The target is a SnoaL-like domain-containing protein from Xanthobacteraceae.

Target sequence: MDNATIISQLYESFARGDVTAVLERLDPAVEWFEAEGYPAVGGRHVGHAGVVEALSRVAADWDQLALIPDRFVAQDNCVIVLGVVSGSYRASRKSFRSRFAHEWLLRNGLVTLWRAHLDTALVREATTG

Starting nanobody, numbered sequentially along the chain: QVQLQESGGGLVQAGGSLRLSCAASGRISSNTIVAWFRQTPGKEREFVAAIILSDDRTLYADSVKGRLTISRGNAKNTVSLQMNVLKPDDTAVYYCAAIRFENGQTDAYWGQGTQVTVSS

Predicted starting complex, target first:
């Protein structure tokens, strides 16, 4: 199974709430980088515990956070996924909508790194006052 | 919609134990993560522990590893947090959350919180 298919299936698993299937694709020492614009959760999280913590913090702070991938580009051990992310920050009740790029690095069919890139100005505007 | 209520908080001396419970008003689907967070005034909520209901896998923040245990509770639709060897730094309001992922969206339902106070 090629890397693009692995990652496409991972987004399908996440969309249906199959967290166990998502974690099974992640290396036990996976590095998980949330975009720096997200309050509290922005930055580096390590391992399955770090991933669950990051997912839980995002869900805690953002109402109806939706992530819709629309393009997968694979080269070597890297898969880049493009799409749209949107959500409403619970504390401010402000929303944002941004294009994203997710960087996925794999080794032996397991994800070793995930990194989110998006418009941090839009996130910051949604999280302020 | 699921409603959550925490219980079991209180005042305890350092080194003591408490057992927190998170009761849900209805069925919690297997694709749910139940997590405990804690918060002191003026700080962001801190992740404490989580259980993935589909396979009962448990995950802990480093700050509590080895002292706290999350598990399914004895009562239906409950999750427990056993807290041992409590320290003054564990003083906080403890919240449980049910976190769901559905149709490409993430959502969370929170309890009202329960105060834990650890005296020296």
């Amino acid at each position: 199974m090629d890397n693009a298919t692995i990652i496409s299936q991972l987004y399908e698993s996440f969309a249906r709430g199959d967290v166990t299937a998502v974690l099974e694709r992640l290396d036990p020492a996976v590095e998980w980088f949330e975009a720096e614009g997200y309050p509290a959760v922005g930055g580096r999280h390590v391992g399955h515990a770090g991933v669950v913590e990051a997912l839980s913090r995002v869900a805690a702070d953002w109402d109806q956070l939706a992530l819709i991938p629309d393009r997968f580009v694979a080269q070597d051990n890297c898969v880049i996924v493009l799409g749209v992310v949107s959500g409403s920050y619970r504390a401010s009740r402000k929303s944002f909508r941004s294009r994203f790029a997710h960087e996925w690095l794999l080794r032996n069919g397991l994800v070793t790194l995930w990194r989110a890139h998006l418009d941090t100005a839009l996130v910051r505007e949604a999280t302020t006052g | 919609q699921v409603q959550l209520q925490e219980s079991g908080g209180g005042l305890v001396q350092a080194g003591g134990s408490l057992r927190l419970s998170c009761a849900a008003s209805g069925r919690i689907s297997s694709n749910t993560i139940v997590a405990w967070f804690r918060q002191t005034p003026g700080k962001e909520r801190e992740f404490v522990a989580a259980i993935i209901l589909s396979d009962d896998r448990t995950l802990y923040a480093d700050s509590v590893k080895g002292r706290l245990t999350i598990s399914r509770g004895n009562a239906k639709n409950t999750v427990s947090l056993q807290m041992n060897v409590l320290k003054p730094d564990d003083t906080a309001v403890y919240y449980c959350a049910a976190i769901r992922f559905e149709n490409g969206q993430t959502d969370a339902y929170w309890g009202q919180g329960t105060q834990v106070t650890v005296s020296s």

Every structure and every effect on binding described here is a computed prediction, not a measurement.

## Round 1: Ala108

What does glycine in place of Ala108, in the binder's CDR3 loop, do?

It is expected to enhance affinity, and it is carried forward. Alanine rests against target Ala59, whereas glycine uses its backbone to hydrogen-bond with the Ala59 backbone and with target Arg90. Removing the methyl group probably lets the main chain settle closer to these partners.

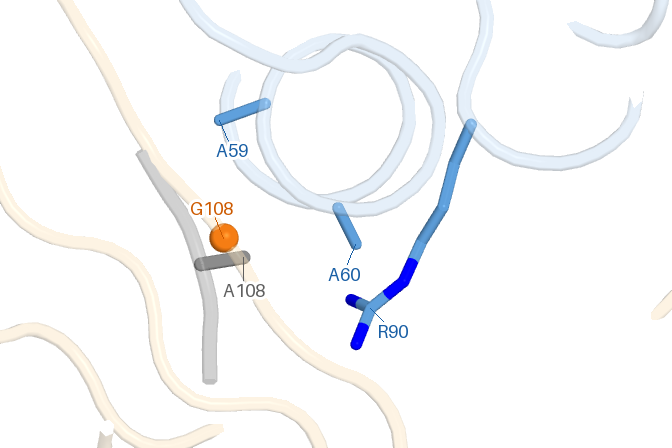
Glycine in place of Ala108 beside target Ala59, Ala60 and Arg90, with the old side chain gray, the new one orange and target residues blue. Only one of the repeated predictions is pictured each time, with dashes for its possible hydrogen bonds; only those that persist from model to model count as bonds in the text.

## Round 2: Ile99

How does glutamate in place of Ile99, also in CDR3, fare?

It scores below the best design so far. Glutamate keeps isoleucine's contacts with target Ser56 and Ala59, reaches Leu55 and hydrogen-bonds to Ser56. Those bonds may not repay the cost of partly burying a charge against the target helix.

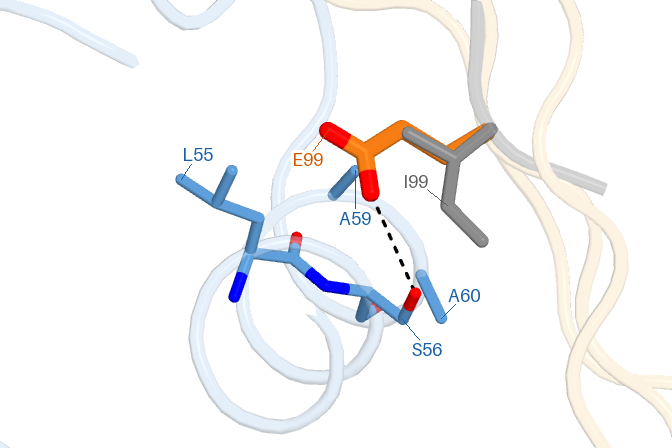
Glutamate in place of Ile99, with target Leu55, Ser56, Ala59 and Ala60.

## Round 3: Ile33 and Ala35

What happens with leucine in place of Ile33 and glycine in place of Ala35, both in CDR1?

The pair is predicted to weaken binding and is dropped. Isoleucine touches target Val19 and Val52, leucine only Val52, and glycine gives up a faint contact with target Ser56. Elsewhere, binder Phe47 gains a contact, while Phe37, Ser54 and Leu59 lose interactions. Poorer coverage of the valines is a plausible cause, though neither substitution is tested alone.

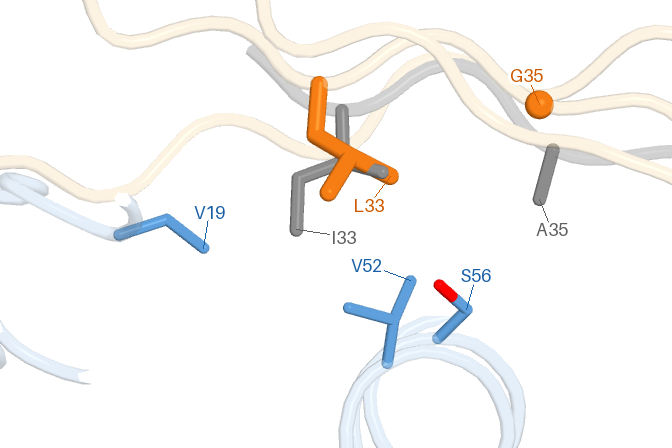
Leucine in place of Ile33 and glycine in place of Ala35, with target Val19, Val52 and Ser56.

## Round 4: Ala35 and Ser54

What about glutamine in place of Ala35, together with alanine in place of Ser54 in CDR2?

This is a far poorer predicted binder. Glutamine gains a hydrogen bond to target Ser56, and binder Ile99 reaches target Leu55, but alanine cannot keep serine's bond to target Thr20. Crowding at position 35, the missing hydroxyl or both could be responsible.

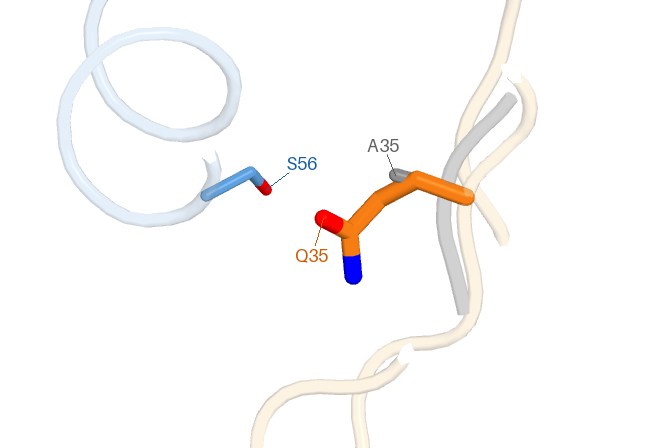
Glutamine in place of Ala35, with target Ser56.

## Round 5: Ile52 and Asp107

What comes of valine in place of Ile52 in CDR2 and asparagine in place of Asp107 in CDR3?

Predicted affinity is about the same, so neither is kept. Isoleucine only grazes the target, while valine sits against its Val19 and Val52. Asparagine removes a negative charge near target Asp63 and bonds to the backbone of target Gln64. These favorable-looking contacts bring no clear benefit.

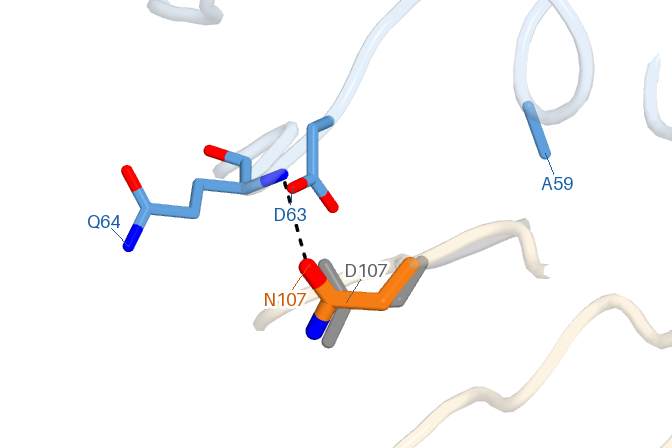
Asparagine in place of Asp107, with target Ala59, Asp63 and Gln64.

## Round 6: Gln105

How does the design respond to glutamate in place of Gln105, in CDR3?

It scores about level with the best design so far, and glutamine stays. Both residues merely brush target Gln64, Leu65 and Ala66, so the new charge probably remains in water, where it matters little.

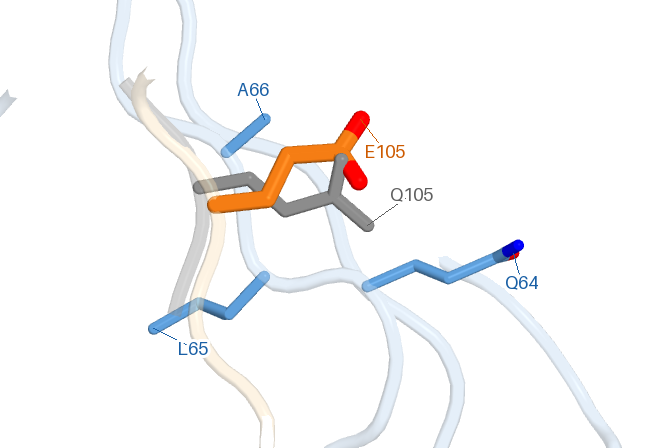
Glutamate in place of Gln105, with target Gln64, Leu65 and Ala66.

## Round 7: Leu59

What is the effect of aspartate in place of Leu59, in CDR2?

It is expected to reduce affinity. Leucine lies across target His48, Ala49 and Val52. Aspartate no longer reaches His48, and binder Ile33 also parts from target Val52. A short, charged side chain seems ill suited to this largely nonpolar helix surface.

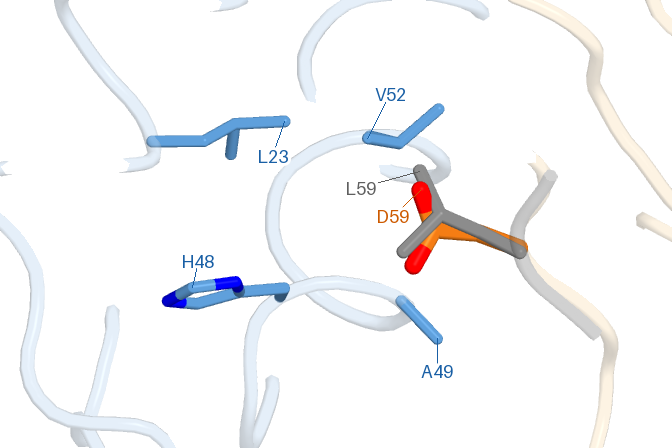
Aspartate in place of Leu59, with target Leu23, His48, Ala49 and Val52.

## Round 8: Gly104 and Thr106

How do alanine in place of Gly104 and isoleucine in place of Thr106 fare together in CDR3?

They leave predicted binding essentially unchanged and are not retained. The backbone hydrogen bonds to target Ala15 and Leu65 persist, joined by one to Leu67, and the new side chains touch target Ala15 and Ala59, respectively. This stretch appears to depend more on its main chain than on added nonpolar surface.

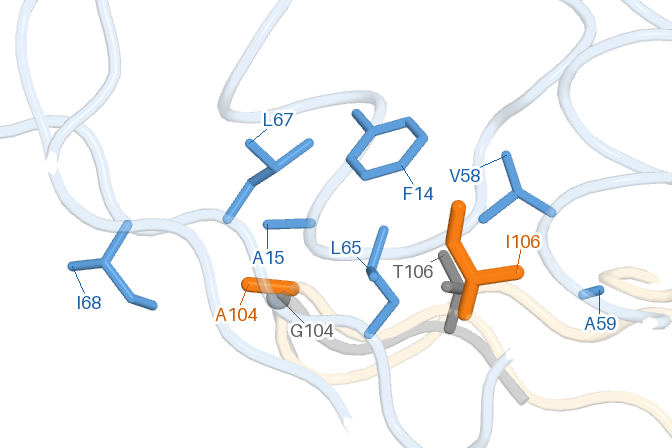
Alanine in place of Gly104 and isoleucine in place of Thr106, with target residues including Ala15, Ala59, Leu65 and Leu67.

## Round 9: Arg57

What follows from tyrosine in place of the binder's Arg57, in CDR2?

The variant is a poorer predicted binder. Both side chains lean on target Leu23, but only arginine forms a salt bridge with target Glu24. Losing that charge pair is the likely cost.

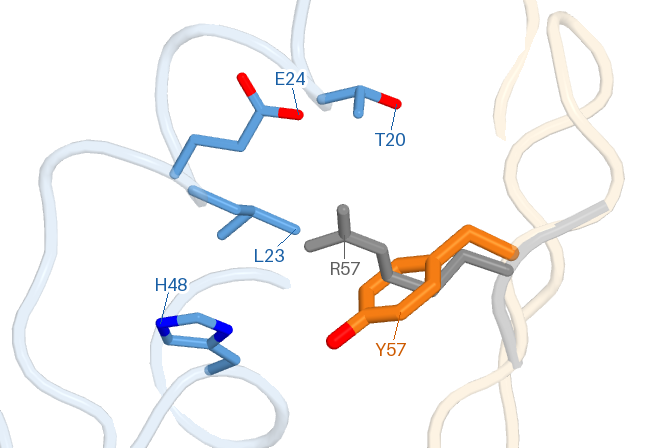
Tyrosine in place of binder Arg57, with target Thr20, Leu23, Glu24 and His48.

## Round 10: Ile52

What does asparagine in place of Ile52, in CDR2, do?

It is predicted to weaken binding greatly. Isoleucine lightly touches target Val19, Thr20 and Leu23, whereas asparagine hydrogen-bonds to Thr20. Binder Phe37, Leu59 and Ile99 lose contacts, although Phe47 gains one. Since valine is tolerated in the round 5 pair, this position probably needs nonpolar character more than an exact shape.

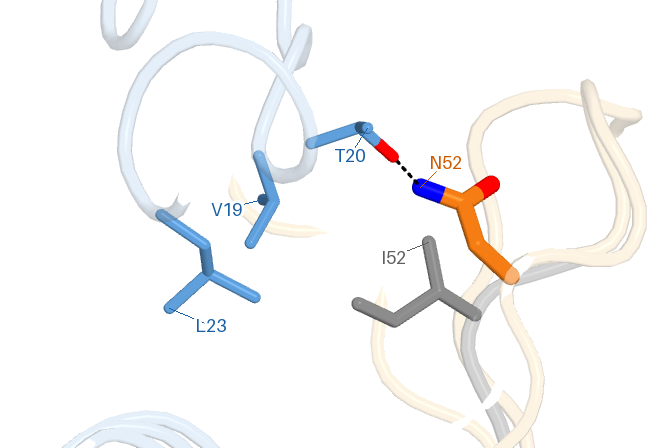
Asparagine in place of Ile52, with target Val19, Thr20 and Leu23.

## Round 11: Phe101

How does methionine in place of Phe101, in CDR3, compare?

Expected affinity hardly moves, and the substitution is set aside. Phenylalanine meets target Val19 and Leu55. Methionine keeps Val19, loses Leu55 and adds a backbone hydrogen bond with target Gly17, which may be an even trade.

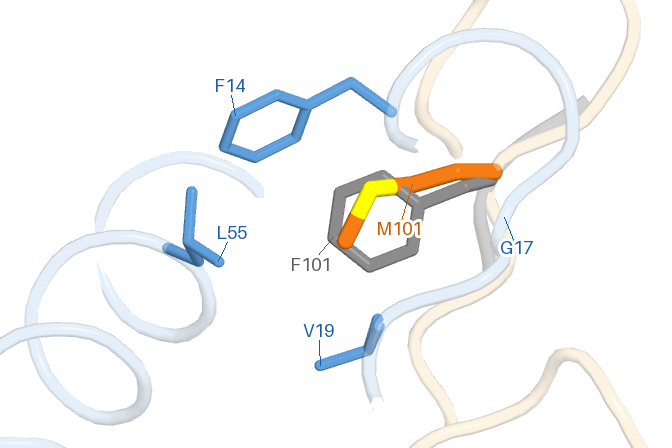
Methionine in place of Phe101, with target Phe14, Gly17, Val19 and Leu55.

## Round 12: Thr32

What about asparagine in place of Thr32, in CDR1?

It scores above the best design so far and is kept alongside Gly108. Threonine has no lasting contact with the target, while asparagine lies against target Gly17 and hydrogen-bonds to its backbone. The longer-reaching amide likely suits a main chain that glycine leaves accessible.

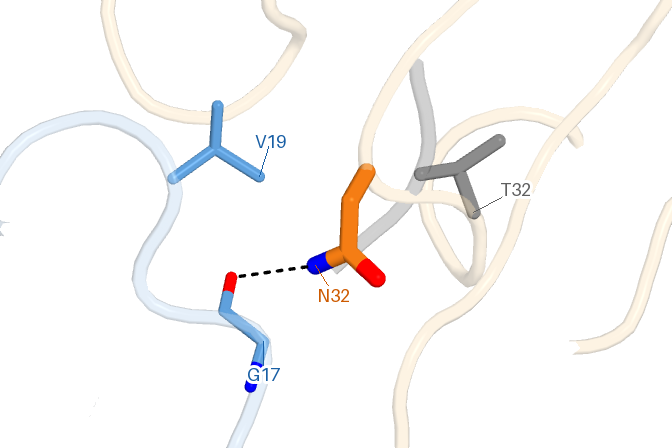
Asparagine in place of Thr32, with target Gly17 and Val19.

## Round 13: Gly108

What happens with valine in place of Gly108, in CDR3?

It is expected to reduce affinity sharply, so glycine remains. Valine touches target Ala59 but forfeits the hydrogen bonds to Ala59 and Arg90, and distant contacts shift too. With alanine also scoring below glycine, a side chain here seems to hold the loop away from the target.

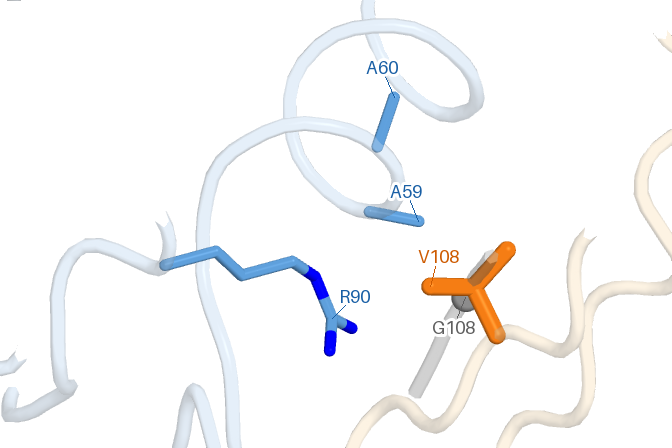
Valine in place of Gly108, with target Ala59, Ala60 and Arg90.

## Round 14: Ala50

How does tryptophan in place of Ala50, in CDR2, fare?

It scores far below the best design so far. Alanine just reaches target Val52, while tryptophan presses on both Val19 and Val52. However, binder Asn32 loses its hold on target Gly17, and binder Ile33 loses target Val52. The bulky ring probably displaces neighbors that already fit well.

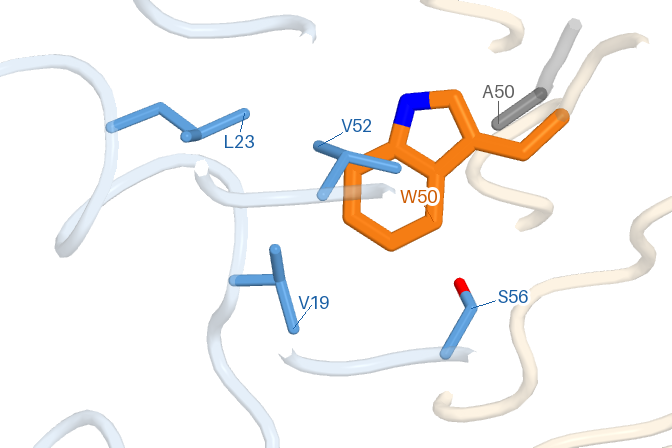
Tryptophan in place of Ala50, with target Val19, Leu23, Val52 and Ser56.

## Round 15: Tyr109

What is the effect of tryptophan in place of Tyr109, in CDR3?

The result is a comparable predicted binder, and it is not adopted. Tyrosine only skims target Ala60 and Arg90, and tryptophan makes no consistent contact. Despite some shifts elsewhere, neither ring appears to contribute much.

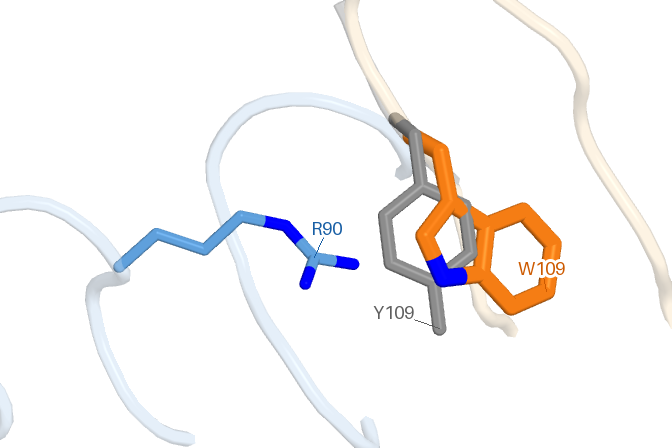
Tryptophan in place of Tyr109, with target Arg90.

## Round 16: Phe101 and Tyr109

What comes of tryptophan in place of Phe101 and asparagine in place of Tyr109, both in CDR3?

Together they are predicted to strengthen binding, and both are kept. Phenylalanine here touches target Phe14, Gly17 and Val19, while tryptophan meets Gly17 and Leu55. Asparagine stays as peripheral as tyrosine. Binder Gln105 gains contact with target Gln64, and binder Thr106 bonds to the backbones of target Trp62 and Gln64, while binder Asn103, Asp107 and Gly108 lose hydrogen bonds. The loop may be settling into a better fit, but neither substitution can be credited alone.

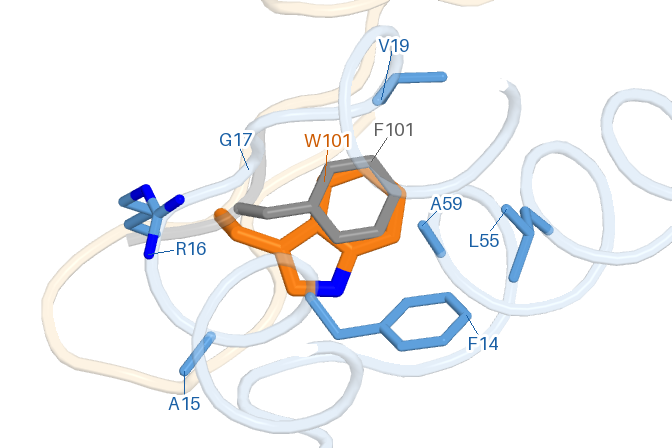
Tryptophan in place of Phe101, with target residues including Phe14, Gly17, Val19 and Leu55.

## What the predictions favor

The best design overall carries Asn32, Trp101, Gly108 and Asn109, and is a far better predicted binder than the starting nanobody.

Its sequence: QVQLQESGGGLVQAGGSLRLSCAASGRISSNNIVAWFRQTPGKEREFVAAIILSDDRTLYADSVKGRLTISRGNAKNTVSLQMNVLKPDDTAVYYCAAIRWENGQTDGNWGQGTQVTVSS

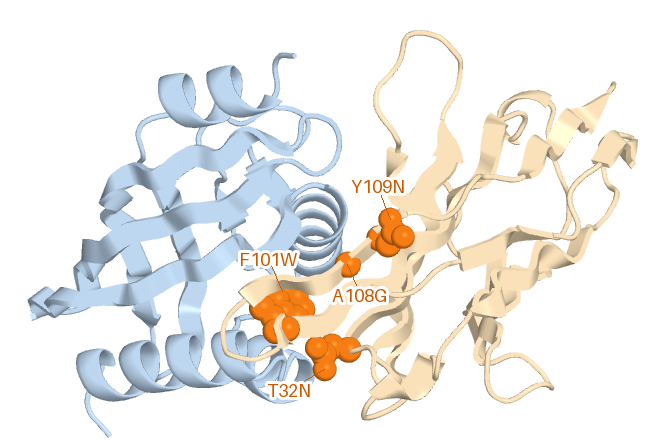
The final complex, with the target pale blue, the binder pale orange and side chains that differ from the start as orange spheres.

What does this target want from a binder?

The predictions favor nonpolar side chains at binder positions 33, 52, 59, 99 and 101, covering the helical surface around target Val19, Val52, Leu55 and Ala59. Position 101 accepts several large hydrophobic residues. Framework Phe37, Phe47 and Trp110 extend the interface, though none is varied.

Around this core, the favored polar contacts are binder Asn32 with target Gly17, binder Arg57 near target Glu24 and His48, and possibly binder Ser54 with target Thr20. CDR3 bonds largely through its backbone at positions 104, 106 and 108, with glycine preferred at 108.

The predictions argue against negative charge at binder positions 59 and 99, a polar residue at 52, and bulk at 50 or 108. A new hydrogen bond or contact is not enough if it brings polarity into the nonpolar core or unseats the residues beside it.